A nanobody against a bacterial HicB family protein

The surface this nanobody covered on its target, a bacterial HicB family protein, consisted of a helix, the exposed edge of a neighbouring sheet and a short loop leading into that edge. No binding measurements lie behind this account: every structure and outcome was computed.

Target sequence: MKFNVTLDRDEDGAWIVECPSIPGCVSQGQTKEEALENIKDAIAACLQVRAERGLPLTIETHQVEVVA

Starting nanobody: QVQLVESGGGSVQAGGSLRLSCAASGSTSDILAMGWFRQAPGKEREGVAALNAVTGKPYYANSVKGRFTVSLDNAKNTVYLQMNSLKPEDTALYYCAANVGFNFIYFRPSAYDYWGQGTQVTVSA

Predicted starting complex, target first:
Amino acid sequence: MKFNVTLDRDEDGAWIVECPSIPGCVSQGQTKEEALENIKDAIAACLQVRAERGLPLTIETHQVEVVA
Amino acid sequence: QVQLVESGGGSVQAGGSLRLSCAASGSTSDILAMGWFRQAPGKEREGVAALNAVTGKPYYANSVKGRFTVSLDNAKNTVYLQMNSLKPEDTALYYCAANVGFNFIYFRPSAYDYWGQGTQVTVSA
């Protein structure tokens, strides 16, 4: 499965990574590459827990066009 | 409602080994991550080692890689920290922490919902 993730740097230079289609799913890395690897492990855990709890695995995400 | 109790601390000569234990009780099936932190006098609490409790994947601070090993015994709801090749710089109060949320920022204290009271490790030269 493929997931979109967001990357942002905090003030200390660490990379914060979130998976928007899984509520609350977040991880971190010292490099972009480390953060991307670490979020895979977080996503795997979240999917397993949501399945065990009888929850939908993800929430809906959609693209919208904005005229600027 | 999770309670954590650390044990196994003590005094040891540099180069020695200790094994810390953290026994979890209460709603332990809710735990998604567990971590070990330490705090030396006059310093901020720092992450040492952690586990994704769902996948079993371990994580280590650079200062302890190759010397410390974290593991989880699911049958006993106990996480261990095996500390080898100890240095005086490892002297600290060691805390166990647990998270029941989806926050997997392993070395950030604010990611953890529950904390033990700590066990002292003292490494003499």

Residues are numbered sequentially along each chain, not by an antibody convention, and all edits were to the binder. At the start, its CDR2 loop lay against the target's helix around Asp41, CDR1 touched Val49, and CDR3 ran between that helix and the strand carrying Val26.

The first variant changed valine 54 to aspartate, phenylalanine 104 to glycine and tyrosine 106 to arginine, and was expected to be a much weaker binder. No reliable pose emerged. Val54 had rested on the target's Ala45, Gln48 and Val49, and Phe104 on Ala42, Ala45 and Cys46, while Tyr106 only grazed Asp41. Losing nonpolar packing was a plausible cause, and the starting design stayed.

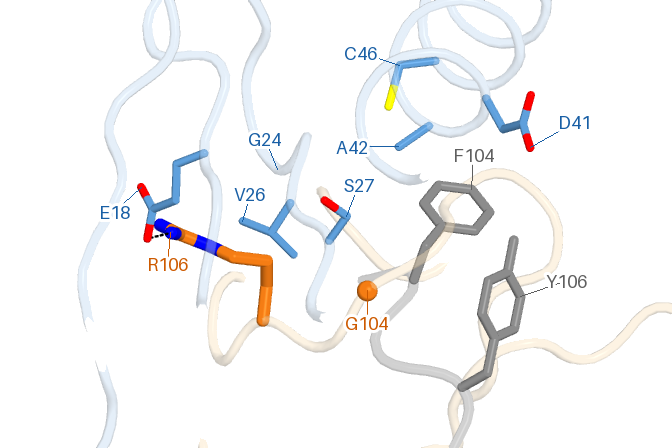
Phenylalanine 104 to glycine and tyrosine 106 to arginine near the target's Val26, Asp41 and Ala42, with old side chains gray, new ones orange and target residues blue. These views use one predicted model apiece and draw its polar contacts as dashes; only those that persist from model to model count as bonds in the text.

Changing asparagine 52 to serine and arginine 108 to serine was predicted to weaken binding greatly. Asn52 had hydrogen-bonded to the side chain and backbone of the target's Asp41, and Arg108 had formed a salt bridge with Asp10. Serine may have been too short for these roles, but the model gave no dependable placement to inspect.

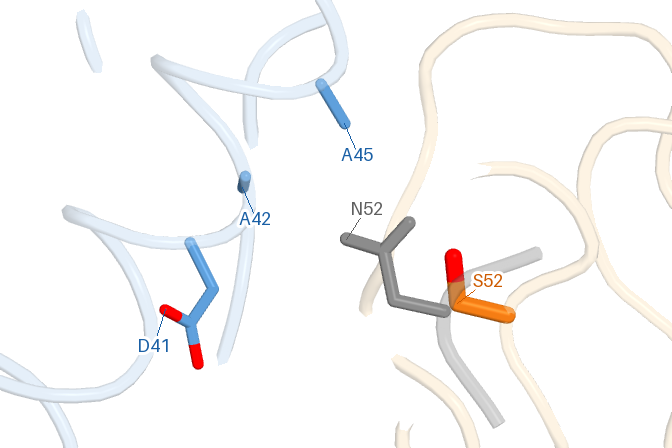
Asparagine 52 to serine beside the target's Asp41, Ala42 and Ala45.

With lysine 57 to arginine and isoleucine 105 to arginine, the nanobody was expected to be a stronger binder. Arg57 still lay against the target's Asp41 and added a hydrogen bond to Asn38. Arg105 kept isoleucine's packing on Ile16, Val26, Ser27 and Gln28, while gaining a salt bridge to Asp10 and a hydrogen bond to Gln28. Arginine's long stem can cover a nonpolar surface while its charged tip reaches polar partners beyond. Elsewhere, the binder's Arg108 gained a salt bridge to the target's Asp12, and Val54 left Val49. Both edits were carried forward, their separate contributions unknown.

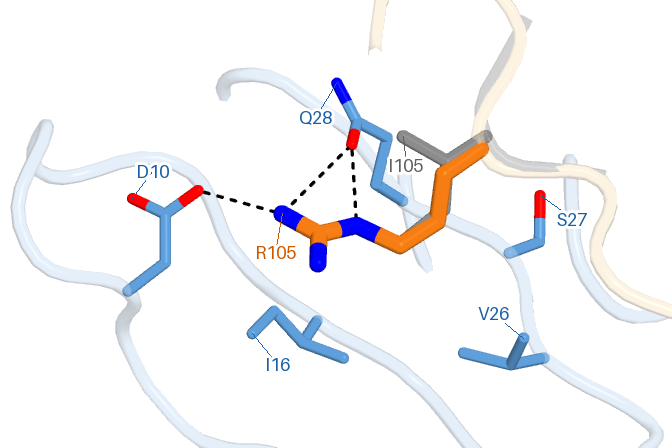
Isoleucine 105 to arginine among the target's Asp10, Ile16, Val26 and Gln28.

A variant pairing phenylalanine 102 to aspartate with phenylalanine 104 to glycine was predicted to weaken binding sharply, and could not be placed with confidence. Phe102 had covered the target's Gly24, Cys46, Val49 and Arg50. Removing both rings probably stripped much of the nonpolar core from the interface.

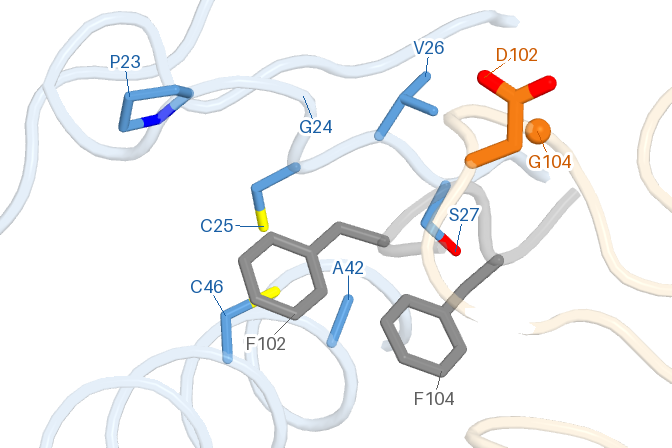
Phenylalanine 102 to aspartate and phenylalanine 104 to glycine, overlaid on the earlier pose near the target's Gly24, Val26 and Cys46.

Valine 54 to leucine, phenylalanine 102 to leucine and arginine 105 to valine together gave what was expected to be a far weaker binder. Valine could not supply Arg105's polar bonds to the target's Asp10 and Gln28, and the leucines changed the shapes presented to the helix. Without a credible pose, the cause remained open.

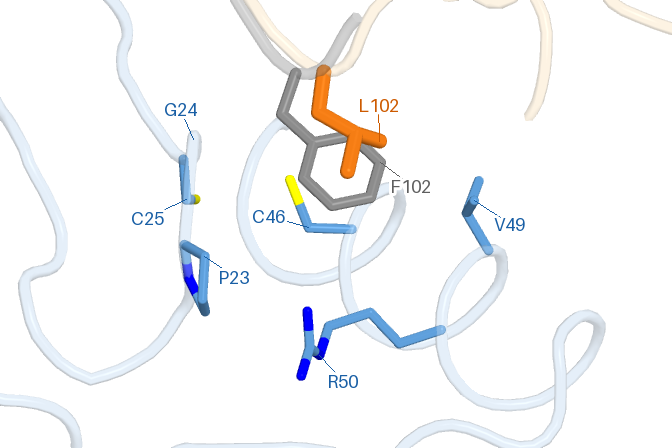
Phenylalanine 102 to leucine near the target's Gly24, Cys46 and Val49.

The next variant combined phenylalanine 102 to proline, tyrosine 106 to phenylalanine and arginine 108 to leucine, and was predicted to strengthen binding. Pro102 sat on the target's Gly24 and Cys25 and kept the backbone hydrogen bond to Val26, but gave up the helix contacts. Neither Phe106 nor Leu108 touched the target consistently, so the salt bridges from position 108 disappeared. Meanwhile, the binder's Asp30 paired with the target's Arg53, and Val54 regained Val49. Proline may have steadied the loop, though the contacts did not clearly explain the gain. This became the best design so far.

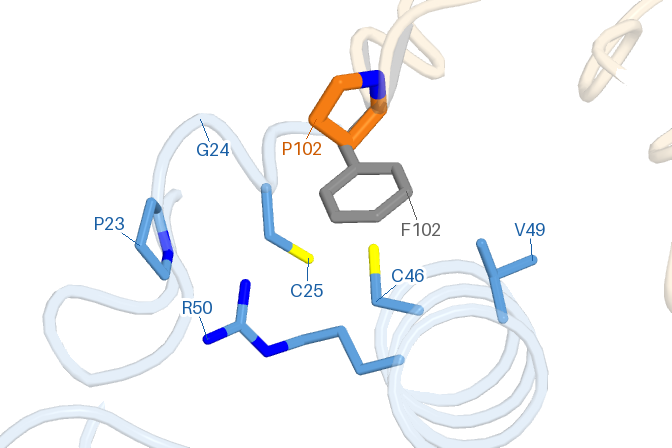
Phenylalanine 102 to proline beside the target's Gly24, Cys25 and Cys46.

On its own, phenylalanine 104 to methionine was predicted to weaken binding severely. Met104 kept the backbone hydrogen bonds to the target's Val26 and Ser27 and still touched Ala42, but lost Ala45. The binder's Val54 also slipped off Val49, and Pro102 lost its backbone bond to Val26. A flexible chain apparently could not replace a rigid ring that braced the loop between strand and helix.

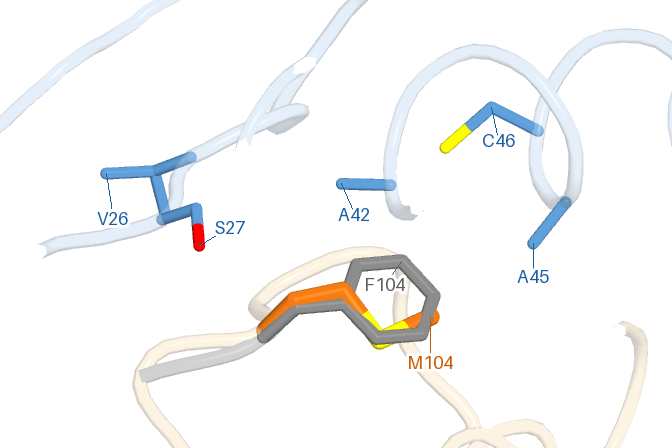
Phenylalanine 104 to methionine between the target's Val26, Ala42 and Ala45.

Proline 58 to threonine, proline 102 to phenylalanine and arginine 105 to leucine were expected to make a much weaker binder. Position 58 stayed clear of the target. Phe102 reached the target's Cys46 and Val49 but lacked the backbone bond to Val26, and Leu105 lost Asp10, Ile16 and the hydrogen bond to Gln28. The binder's Asp30 also parted from Arg53, and Asn52 from the backbone of Asp41. Added packing on Cys46 seemingly could not repay these polar losses.

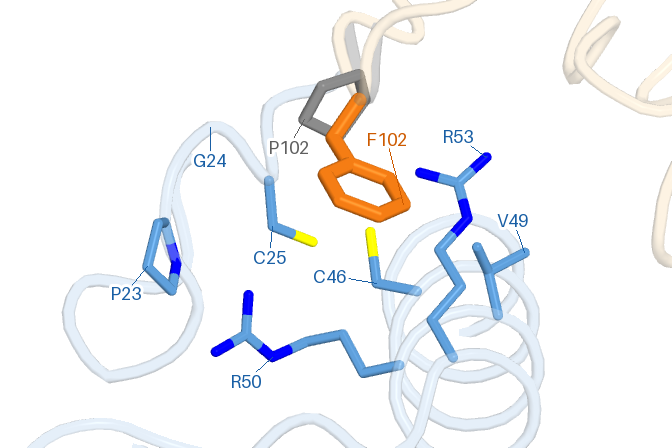
Proline 102 to phenylalanine near the target's Gly24, Cys46 and Val49.

A large weakening of binding was predicted for proline 102 to tyrosine, phenylalanine 104 to tyrosine and arginine 105 to glutamine. Tyr102 packed broadly against the target's loop and helix but made no backbone bond to Val26. Tyr104 lost the bond to Ser27, perhaps because its hydroxyl fitted poorly among the alanines. The shorter, neutral Gln105 still bonded to Gln28 but no longer reached Asp10 or Ile16.

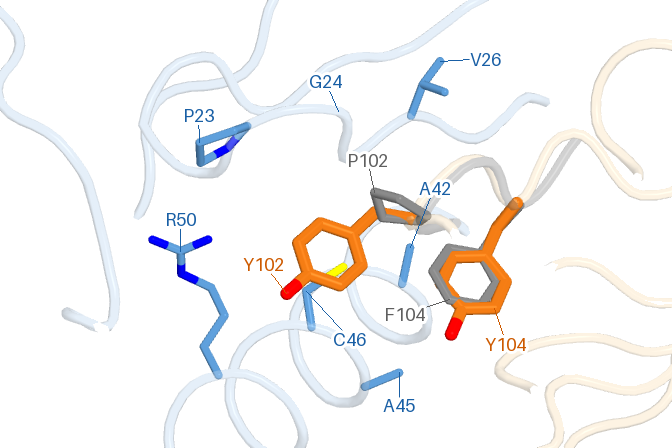
Proline 102 to tyrosine and phenylalanine 104 to tyrosine near the target's Gly24, Ala42, Ala45 and Arg50.

Proline 102 to tyrosine alone was expected to yield a stronger binder. Tyr102 kept proline's contacts with the target's Gly24, Cys25 and Val26, extended its packing to Ile22, Cys46 and Arg50, and hydrogen-bonded to Arg50. A ring with a polar tip seemed to suit this nonpolar patch bordered by a charge. The result also pointed to position 104, 105 or both as the previous variant's problem. This was now the best design so far.

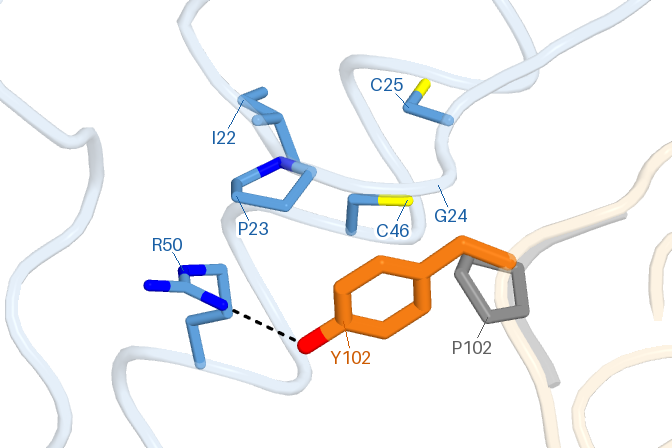
Proline 102 to tyrosine among the target's Ile22, Gly24, Cys46 and Arg50.

Aspartate 30 to glutamate, asparagine 52 to glycine and tyrosine 102 to phenylalanine were predicted to weaken binding greatly. The complex had no well-defined pose. Glutamate preserved the charge facing the target's Arg53, but glycine removed the side chain that held Asp41, and phenylalanine lacked a hydroxyl for Arg50. Either loss could have contributed.

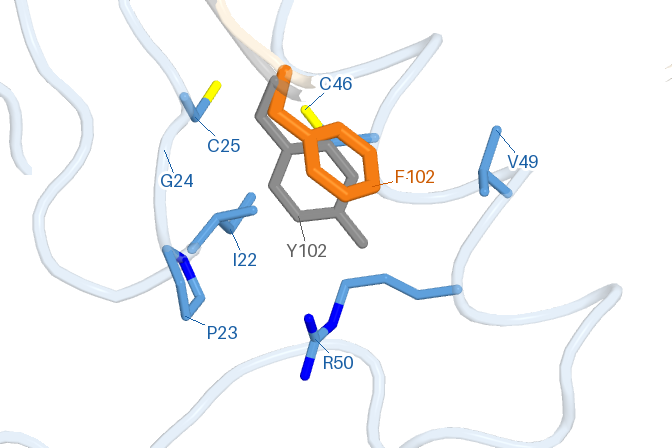
Tyrosine 102 to phenylalanine near the target's Ile22, Cys46 and Arg50.

The variant with leucine 32 to aspartate and arginine 105 to serine was expected to be a far weaker binder, and its placement was uncertain. It put a charge where Leu32 had touched the target's nonpolar Val49, and a small side chain where Arg105 had stretched across to Asp10. Both were plausible liabilities.

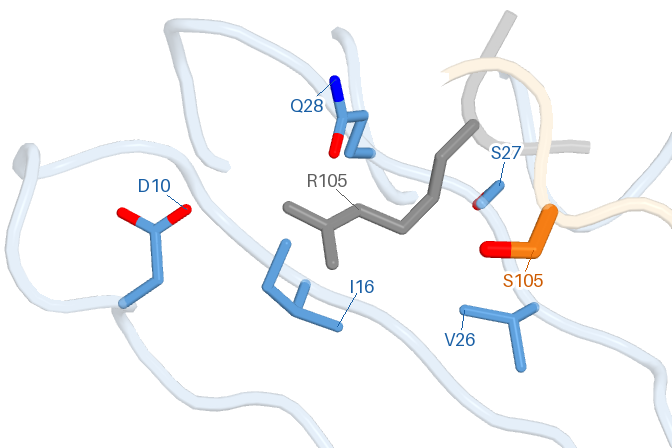
Arginine 105 to serine opposite the target's Asp10, Ile16 and Gln28.

Tyrosine 59 to tryptophan was predicted to weaken binding. Trp59 leaned on the target's Asn38 but lost tyrosine's hydrogen bond to Asp41, suggesting that a well-placed hydroxyl was worth more here than a larger ring.

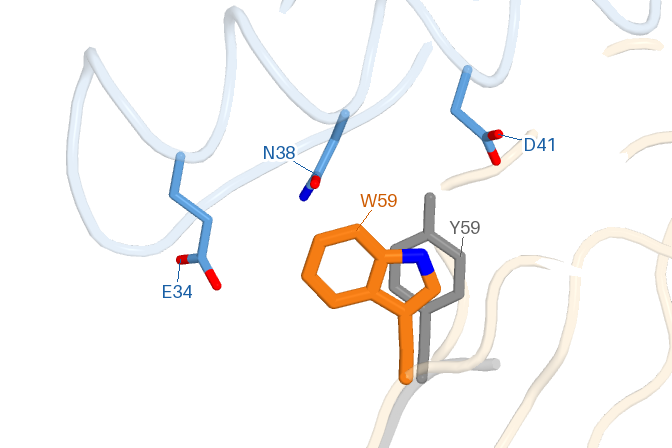
Tyrosine 59 to tryptophan beside the target's Asn38 and Asp41.

Combining asparagine 52 to aspartate, threonine 55 to glutamate and tyrosine 102 to isoleucine was expected to produce a much weaker binder. No trustworthy pose was found. Asn52 and Thr55 had both hydrogen-bonded to the target's Asp41, which their acidic replacements would probably repel. Isoleucine also lacked tyrosine's reach and hydroxyl.

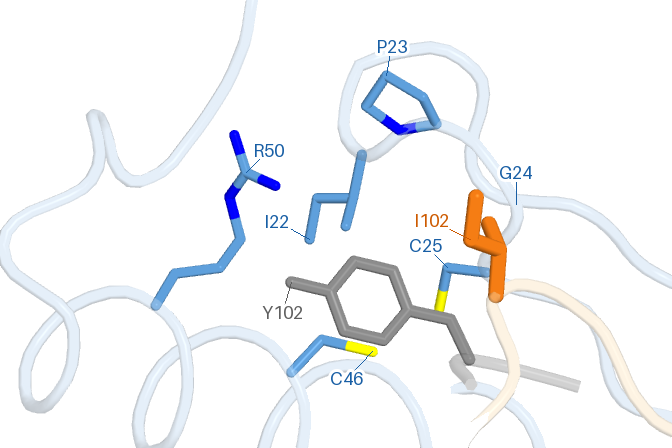
Tyrosine 102 to isoleucine, overlaid on the earlier pose near the target's Gly24, Cys46 and Arg50.

Asparagine 52 to serine with tyrosine 102 to leucine was predicted to weaken binding markedly, again leaving the pose unresolved. Serine shortened a partner of the target's Asp41, and leucine's side chain could not hydrogen-bond to Arg50, but their effects could not be separated.

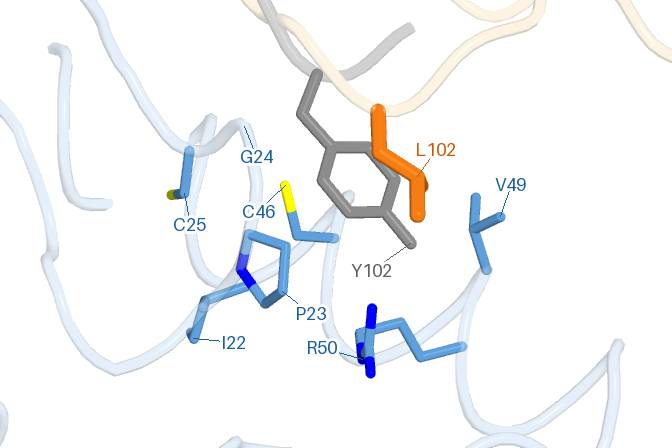
Tyrosine 102 to leucine near the target's Gly24, Cys46 and Arg50.

The single edit tyrosine 102 to glutamate was expected to make a far weaker binder. Glu102 touched only the target's Cys46, losing the loop packing and the backbone bond to Val26, and formed no salt bridge with nearby Arg50. The binder's Asn62 gained a hydrogen bond to the target's Gln30, evidently too little to compensate. The patch appeared to tolerate an acid poorly despite its basic neighbour.

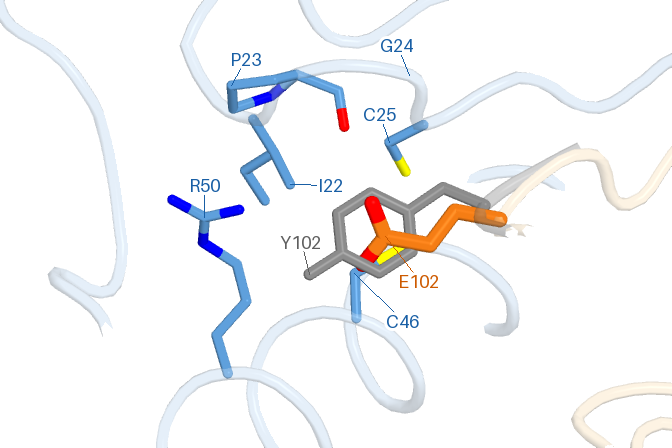
Tyrosine 102 to glutamate near the target's Cys46 and Arg50.

Weaker binding was predicted for threonine 55 to serine with tyrosine 102 to asparagine. Ser55 kept the hydrogen bond to the target's Asp41 but, lacking a methyl group, stopped packing on Asp41 and Ala45. Asn102 lost Ile22 and Arg50, yet retained Gly24, Cys25, Cys46 and the backbone bond to Val26, and added a bond to the backbone of Pro23. Those contacts may explain why the decline was smaller than with glutamate.

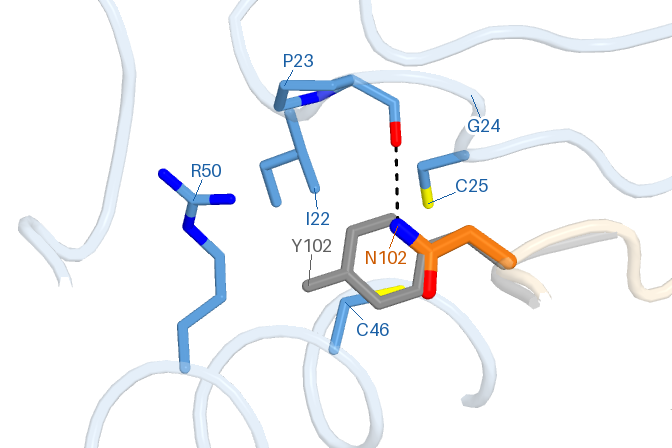
Tyrosine 102 to asparagine beside the target's Pro23, Gly24 and Cys46.

Alanine 53 to serine, tyrosine 102 to phenylalanine and arginine 105 to methionine gave a variant expected to be a much weaker binder. Position 53 made no lasting contact. Phe102 gained the target's Val49 but lost Ile22, Cys25, Arg50 and the backbone bond to Val26. Met105 lay along the strand without reaching Ile16 or bonding to Asp10 and Gln28. The binder's Phe104 gained Cys46, while Asp30 lost Arg53. The pattern resembled the earlier Phe102 and Leu105 variant, again suggesting that packing could not replace the polar bonds.

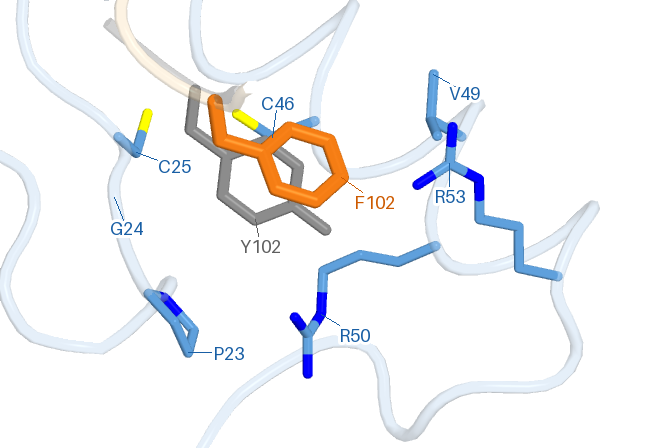
Tyrosine 102 to phenylalanine near the target's Gly24, Val49 and Arg50.

Asparagine 52 to serine, tyrosine 59 to phenylalanine and phenylalanine 104 to tryptophan were predicted to weaken binding severely, with no convincing pose. The first two edits pared back groups that had bonded to the target's Asp41, and tryptophan may have been too bulky against Ala42 and Ala45.

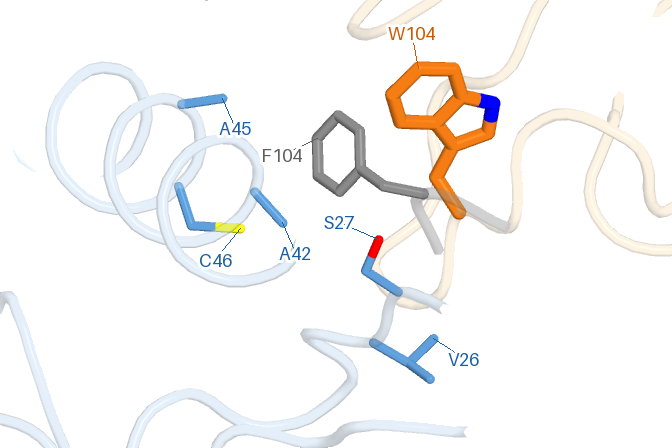
Phenylalanine 104 to tryptophan, overlaid on the earlier pose near the target's Val26, Ala42 and Ala45.

The best design overall came from the lone edit of proline 102 to tyrosine. It differed from the start by Arg57, Tyr102, Arg105, Phe106 and Leu108, had a confidently modelled interface, and was expected to be a much stronger binder.

Final nanobody: QVQLVESGGGSVQAGGSLRLSCAASGSTSDILAMGWFRQAPGKEREGVAALNAVTGRPYYANSVKGRFTVSLDNAKNTVYLQMNSLKPEDTALYYCAANVGYNFRFFLPSAYDYWGQGTQVTVSA

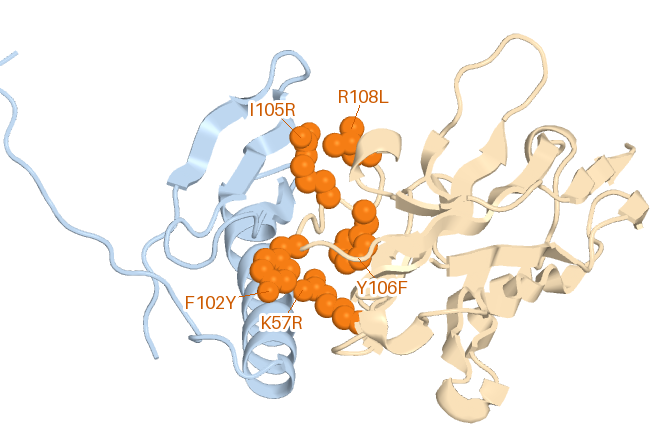
The final complex, with the target pale blue, the binder pale orange and side chains that differ from the start as orange spheres.

Against this target, the predictions favored a CDR3 whose backbone paired with the target's strand at Val26. They favored phenylalanine at binder position 104, against Ala42 and Ala45, and tyrosine at 102, bridging the Gly24 loop to Cys46 and Arg50. Arginine at 105 covered the sheet and reached Asp10, although its benefit was never isolated. Around the target's Asp41, the preferred binder residues were the neutral hydrogen-bond donors Asn52, Thr55 and Tyr59, with Arg57 reaching Asn38. At the helix's far end, the binder's nonpolar Leu32 and Val54 met Val49, and Asp30 paired with Arg53, while the salt bridges from position 108 appeared dispensable.

The clearest things to avoid, each predicted to weaken binding alone, were methionine at 104, glutamate at 102 and tryptophan at 59. Combined edits also argued, less directly, against replacing Asn52 or Arg105, resizing Phe104, and placing acids opposite the target's Asp41 or Val49.